How does a small protein grip a surface where greasy rings lie among charged and polar side chains? That is the problem posed by this largely helical site on a sugar phosphate isomerase/epimerase from Lactobacillaceae. Our candidate is a 71-residue minibinder that meets it with two helices. Every structure and binding outcome here is computed, not measured.

Target: MNRKNIVLNTLLLKDEFEKGRSQSQLVNDLINQLSVSNIEIRREFNADTFSELVAIRKIHLEQNTEFFYSVPDNLLLNQHINPKLFQYVGESQFMGVKHLKMTLGDWHNSMFKELSYLSKILPANIELNIENDQTRANSDIELLNDFFETANQNNINIGFVNDIGNWIFTDQDVYTCSTSLSRYTRFVHLKNYKKIQDSVNTTPFYDGEINWEKIIKLFSNDLPIALEYPSSMENILNDINAFKTSKV

Starting binder: NKEEFIKKYFKLTEMLAELFDKAGMEKIKDDADAYKKILTDILNGNASDEEIEKRIEELEKRIKEKMEELK

Co-folded model of the target and the binder:
């Protein structure tokens, strides 16, 4: 078993956050109890508090933690680069974030020159990536393919985050979509789902209708893979071990 | 003062976002360049907080002047 770039998203401890624990406390727990160095933090868990940005920065400096930053906002707004990208980049740099993740937004291929401005906004040490969310507007496969083909043809440095558990929410096939975007994919969010009557419920990667092993085999062993679903500290350790002992 | 430095840093990001929204990238590319240099020096620890704060204040002043020109 060769995959070694497991990333832990703080959503894994959503229940602790909802009970009043801060994201920086959750990050410390993940690092100290599970001996991990790759954490994905969520802006919605830190929004509007400078003390949390300082605390996350301190962890980065003291523990050499590699942070991925999930920002629930569109890169493209009203057919332009979202001006808030300057804020997200500033937050990223302050906290020691290396990987910044957003959703696509309002894309047309006529905007390719607008995308070239990303190099003026992003410092070289921050990688910006786009994720498929649970909306058709941000995750239609033809839209995403057009975006990444255009970006690639124009040497725009931007990659895809494949959330394998989100395709079902837009009635899109996970294997077809994952294969189609595989050459652009730099990061995977690993979760699963179960359909119960008319509801789609997010589940751990091993417990659902997605053949997650088949999907993960589309990607190189060096690709980062984040666990992103509600869980508990006890279950996270078991889930890490299950992933590491699998044949993917 | 550390809190005040952090507030100035994040206020700069908001001001640059506003200028970009109103004026577009071509008008602000030198300001974006200056911003990126500040970010790089923060990451690398190449300058004291006082030096970074002065550069933030200089860039803030440039942004305010450009915003006044747009009125």
């Amino acid at each position: 078993m060769n995959r070694k770039n497991i990333v832990l998203n703080t959503l894994l401890l959503k229940d602790e956050f909802e009970k009043g624990r801060s994201q920086s406390q959750l990050v410390n727990d993940l690092i100290n109890q599970l001996s991990v160095s790759n954490i994905e933090i969520r802006r919605e868990f830190n929004a509007d508090t400078f003390s949390e940005l300082v605390a996350i920065r301190k962890i980065h400096l003291e523990q050499n933690t590699e942070f991925f930053y999930s920002v629930p906002d569109n890169l493209l707004l009203n057919q332009h680069i979202n001006p808030k990208l300057f804020q997200y980049v500033g937050e990223s740099q302050f906290m020691g974030v290396k990987h910044l993740k957003m959703t696509l937004g309002d894309w047309h291929n006529s905007m390719f020159k607008e995308l070239s401005y990303l190099s003026k906004i992003l410092p070289a040490n921050i990688e910006l990536n786009i994720e498929n969310d649970q909306t058709r507007a941000n995750s239609d496969i033809e839209l995403l393919n057009d975006f990444f083909e255009t970006a690639n043809q124009n040497n725009i440095n931007i990659g895809f985050v494949n959330d394998i558990g989100n395709w079902i929410f837009t009635d899109q096939d996970v294997y077809t979509c994952s294969t189609s975007l595989s050459r652009y994919t730099r990061f995977v969010h690993l979760k699963n789902y179960k359909k119960i009557q008319d509801s789609v419920n997010t589940t751990p990667f091993y417990d659902g209708e997605i053949n997650w092993e088949k999907i993960i085999k589309l990607f190189s062993n060096d690709l980062p893979i984040a666990l992103e679903y509600p869980s508990s500290m006890e279950n996270i350790l078991n889930d890490i071990n299950a992933f590491k002992t699998s044949k993917v | 003062n550390k809190e005040e430095f952090i507030k100035k840093y994040f206020k700069l990001t908001e001001m640059l976002a506003e200028l970009f929204d109103k004026a577009g990238m071509e008008k602000i590319k030198d300001d974006a360049d200056a911003y990126k240099k500040i970010l790089t020096d923060i990451l690398n620890g190449n300058a004291s907080d006082e030096e970074i704060e002065k550069r933030i204040e200089e860039l803030e002043k440039r942004i305010k002047e450009k915003m006044e020109e747009l009125k």

All mutations are in the binder, and each trial is compared with the best design so far, initially the starting sequence.

## Trial 1: A17Y

A17, in helix 1, rests against target P83. Does A17Y strengthen the binder's hold?

Result: No, predicted binding gets much weaker. Tyrosine adds contact with target K84, but binder F10 loses target F94 and binder Y35 loses a hydrogen bond. The ring probably crowds a close fit.

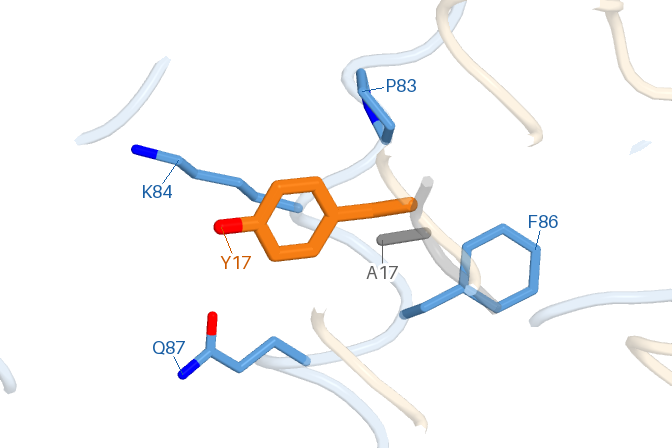
A17Y beside target P83 and K84, with the old side chain gray, the new orange and target residues blue. In every panel, a dashed line is a polar contact in that particular model; the text follows the consensus of the predictions, so the two can differ.

## Trial 2: A17L+F20Y+D21N+L39Q

A17 and D21 touch target P83, F20 covers target I81, P83 and F86, and L39 meets target Q93 and P123. True or false: these mutations change binding very little.

Result: False; modelled binding deteriorates sharply. Y20 hydrogen-bonds to target E114 and the I81 backbone, while Q39 loses target P123 and a backbone hydrogen bond to Q93. No single mutation can be blamed.

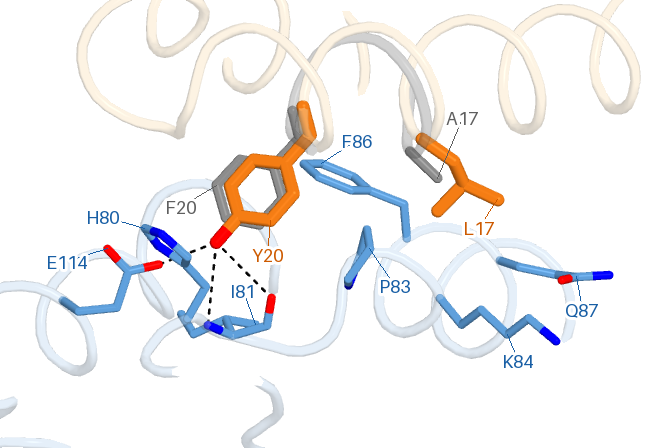
F20Y and A17L near target I81, P83, F86 and E114.

## Trial 3: T40V

T40 only grazes target Q93. What happens to binding with T40V?

Result: It is predicted to fall steeply. Valine grazes the same residue, so the contacts offer no explanation.

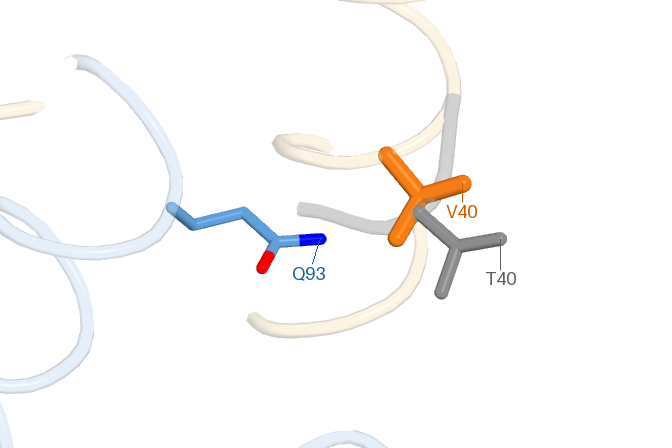
T40V beside target Q93.

## Trial 4: F20N

F20 lies across target I81, P83 and F86. Does F20N weaken or strengthen the grip?

Result: It greatly weakens the predicted grip. The binder docks differently, with N20 against target V54 and F94. A small polar amide probably cannot replace the ring as an anchor.

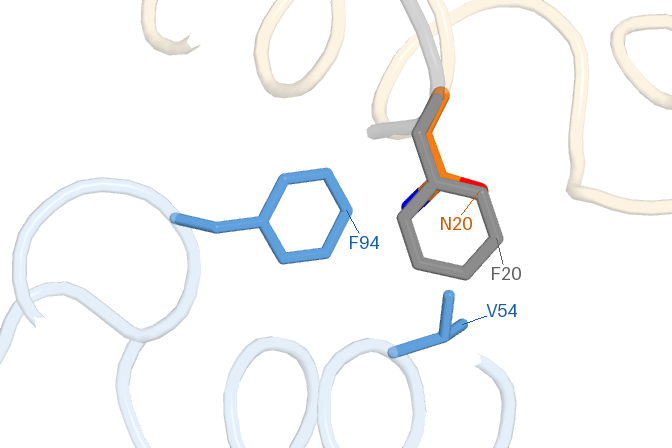
F20N near target V54 and F94, with the old binder overlaid on the new pose.

## Trial 5: I6K+L16R+L39M+L43F

I6 touches target F50 and F94, and L16 target F86. In helix 2, L39 meets target Q93 and P123, and L43 target Q93 and N125. Does this combination tighten the hold?

Result: No, computed binding gets far weaker. The pose shifts, K6 sits near the positively charged target R57, and R16 barely reaches target F86. Putting charges on greasy surfaces may contribute, though the mutations cannot be separated.

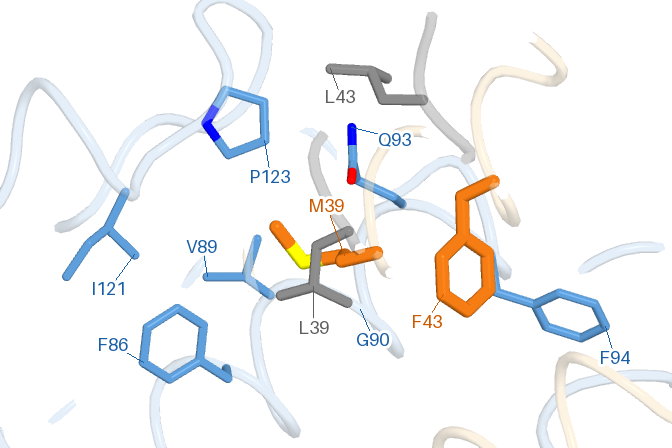
L39M and L43F near target V89, Q93 and F94, with the old binder overlaid on the new pose.

## Trial 6: A17L

A17 sits against target P83. True or false: A17L alone makes little difference.

Result: False; predicted binding deteriorates badly, and no reliable docking emerges. Together with the tyrosine result, this suggests there is little room here.

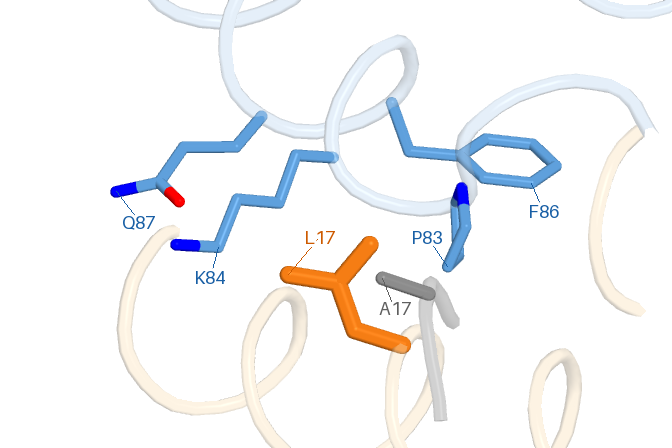
A17L beside target P83, K84 and F86.

## Trial 7: Y9R+L16I+A32G+L43F

Y9 contacts target G90 and F94, L16 and A32 target F86, and L43 target Q93 and N125. What happens to binding in this variant?

Result: It is expected to drop greatly. The binder's placement is too uncertain to read contacts. Glycine can destabilize a helix, but any of these mutations could be responsible.

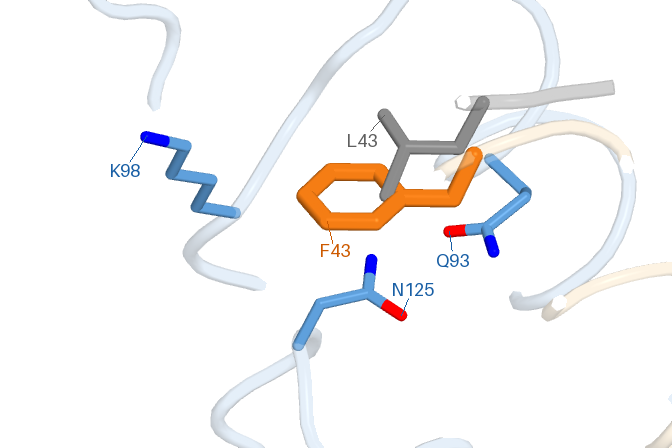
L43F near target Q93, K98 and N125.

## Trial 8: K7Q

K7 leans on target F50. Does K7Q loosen or tighten the grip?

Result: It loosens the modelled grip considerably. Glutamine still touches target F50, leaving the loss unexplained by contacts.

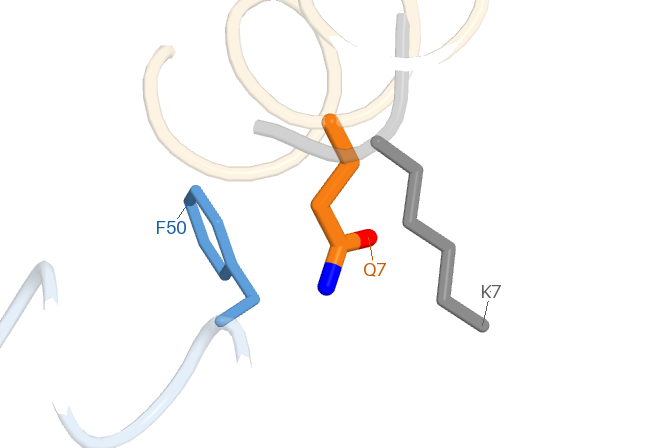
K7Q beside target F50.

## Trial 9: I6V

I6 lies against target F50 and F94. Does I6V strengthen binding?

Result: Yes, predicted binding strengthens, and I6V is carried forward. Valine keeps target F94 and trades F50 for V54. The shorter hydrophobic side chain may settle more comfortably in this version of the binder.

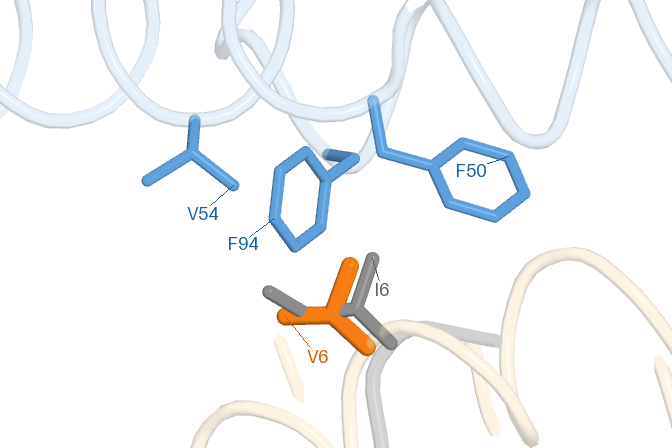
I6V among target F50, V54 and F94.

## Trial 10: Y9S+L16F+D21Y+Y35M

Y9 and Y35 hydrogen-bond to the target backbone at G90, and Y35 also at F86. L16 touches target F86, and D21 target P83. True or false: binding hardly changes.

Result: False; computed binding deteriorates. F16 and M35 stay on target F86, but S9 and Y21 find no lasting partner, and both tyrosines' hydrogen bonds disappear. These losses may share responsibility.

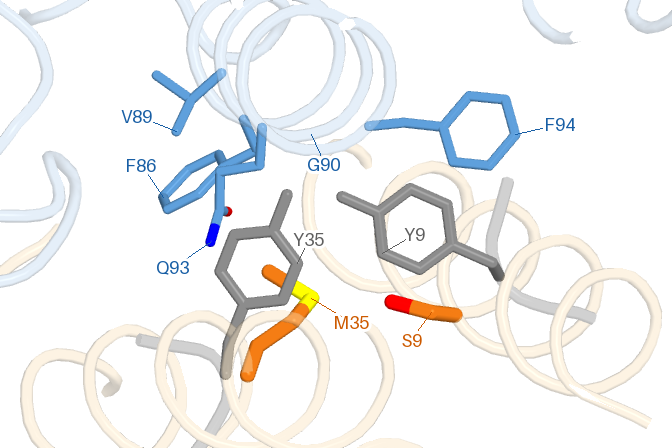
Y35M and Y9S near target F86, G90 and F94.

## Trial 11: Y9F

Y9 rests on target G90 and F94, hydrogen-bonding to the G90 backbone. What happens to binding with Y9F?

Result: It is predicted to plunge, with no dependable pose. Only a hydroxyl is removed, suggesting that this group matters in the current design.

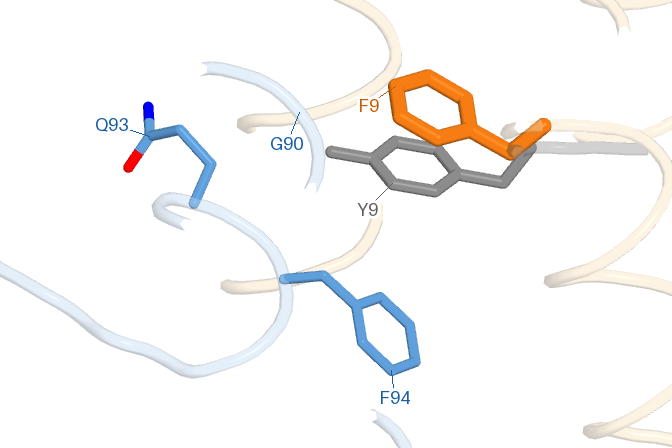
Y9F near target G90, Q93 and F94.

## Trial 12: Y35R

Y35 lies on target F86 and hydrogen-bonds to the F86 and G90 backbone. Does Y35R weaken or strengthen the hold?

Result: It weakens the predicted hold greatly. Arginine keeps touching target F86 but bonds to the target I121 backbone instead, while binder Y9 loses its hydrogen bond. A charge may be poorly suited to this greasy spot.

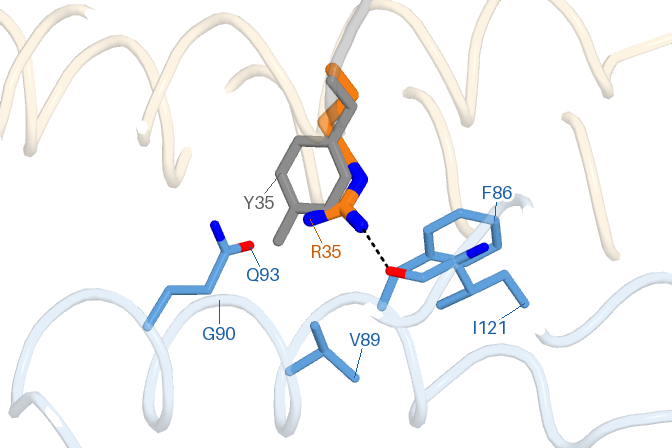
Y35R near target F86, G90 and I121.

## Trial 13: F10I

F10 nestles among target F50, L53, E91 and F94. Does F10I improve the grip?

Result: No, modelled binding gets much weaker. Isoleucine keeps target F50 and L53 but loses E91 and F94. It apparently lacks the ring's reach.

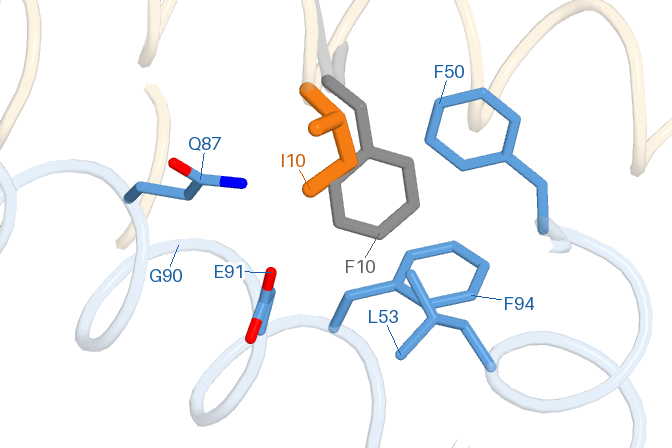
F10I among target F50, L53, E91 and F94.

## Trial 14: V6I+K29E+Y35L+L39I

V6 touches target V54 and F94, and K29 has no stable partner. Y35 bonds to the target backbone at F86 and G90, while L39 meets target Q93 and P123. True or false: binding changes very little.

Result: False; predicted binding improves. All four mutations are carried forward, undoing I6V. I6 returns to target F50, I39 contacts target Q93 and F94, and L35 only brushes target F86. E29 lies near target K120, where a negative charge may suit better than lysine. The backbone hydrogen bonds of Y9 and Y35 vanish, so they are not always essential. No single mutation can claim the gain.

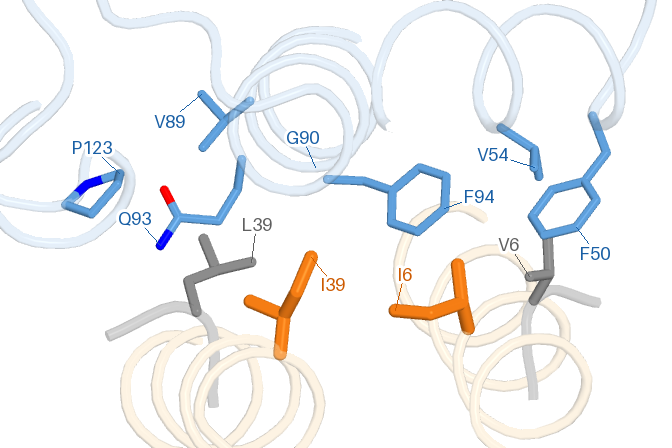
L39I and V6I near target F50, V54, Q93 and F94.

## Trial 15: D21M

D21 touches target P83. What happens to binding with D21M?

Result: It is expected to stay put, so D21 remains. Methionine also touches target P83, suggesting that this contact needs no charge.

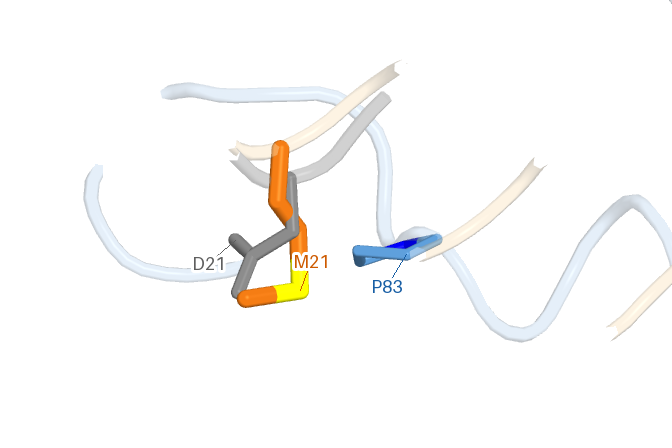
D21M beside target P83.

## Trial 16: Y9L

Y9 now simply rests on target G90. Does Y9L weaken or strengthen the grip?

Result: It weakens the computed grip. Leucine makes no lasting target contact, although binder E29 gains a salt bridge to target K120. Tyrosine's reach probably helps even without its hydrogen bond.

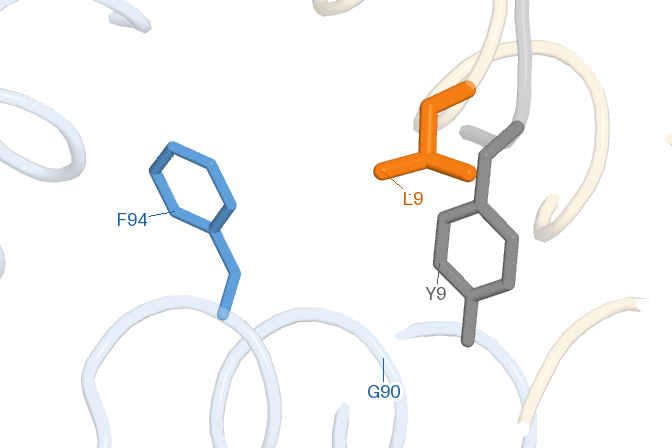
Y9L near target G90 and F94.

## Trial 17: E26M

E26 hydrogen-bonds to target Y117. Does E26M strengthen the hold?

Result: No, predicted binding stays roughly where it was, and E26 is kept. Methionine lies against target Y117, perhaps making up for the lost bond.

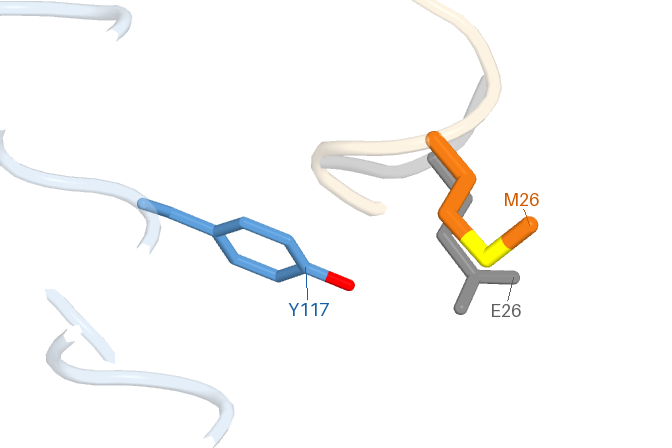
E26M beside target Y117.

## Trial 18: F20W

F20 covers target I81, P83 and F86. True or false: F20W barely affects binding.

Result: False; modelled binding deteriorates. Tryptophan additionally reaches target I121, but binder D21 loses target P83 and binder I39 loses target F94. The larger ring may nudge the helices out of place.

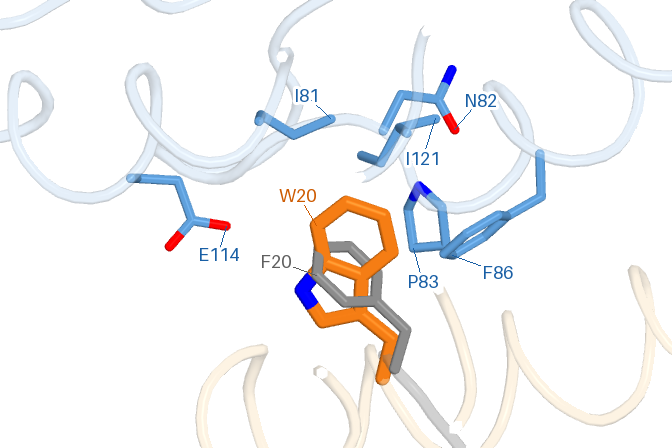
F20W among target I81, P83, F86 and I121.

## What this target wants

The best design overall comes from trial 14. It differs from the start by K29E+Y35L+L39I and is predicted to bind far better, with a confidently modelled interface.

Final binder: NKEEFIKKYFKLTEMLAELFDKAGMEKIEDDADALKKIITDILNGNASDEEIEKRIEELEKRIKEKMEELK

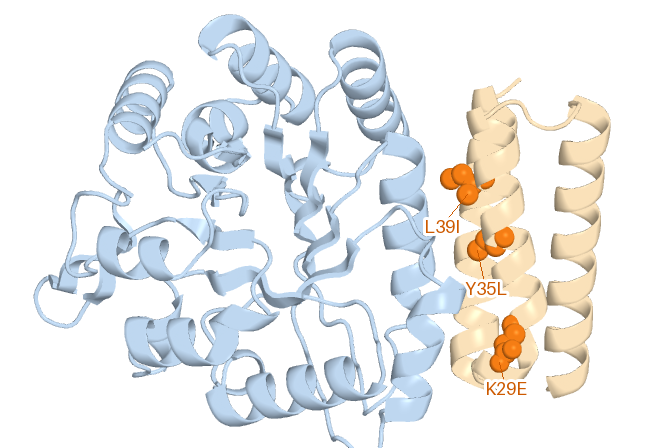
The final complex, with the target pale blue, the binder pale orange and side chains that differ from the start as orange spheres.

The predictions favor well-fitted hydrophobic contacts. On helix 1, keep F10 against target F50, L53 and F94, and F20 across target I81, P83 and F86. Position 6 suits isoleucine or valine, position 9 prefers tyrosine beside target G90, and position 17 favors small alanine against target P83.

On helix 2, the favored design combines E29, L35 and I39, with I39 and L43 on target Q93 and F94. Binder M25, E26, D33 and K36 engage the target stretch from Y117 to I121, including a salt bridge from D33 to target K120. Positions 21 and 26 each tolerate methionine.

The predictions argue against bulk at 17, isoleucine at 10, asparagine or tryptophan at 20, and arginine at 35. They also favor keeping K7 and T40, for reasons the contacts do not reveal.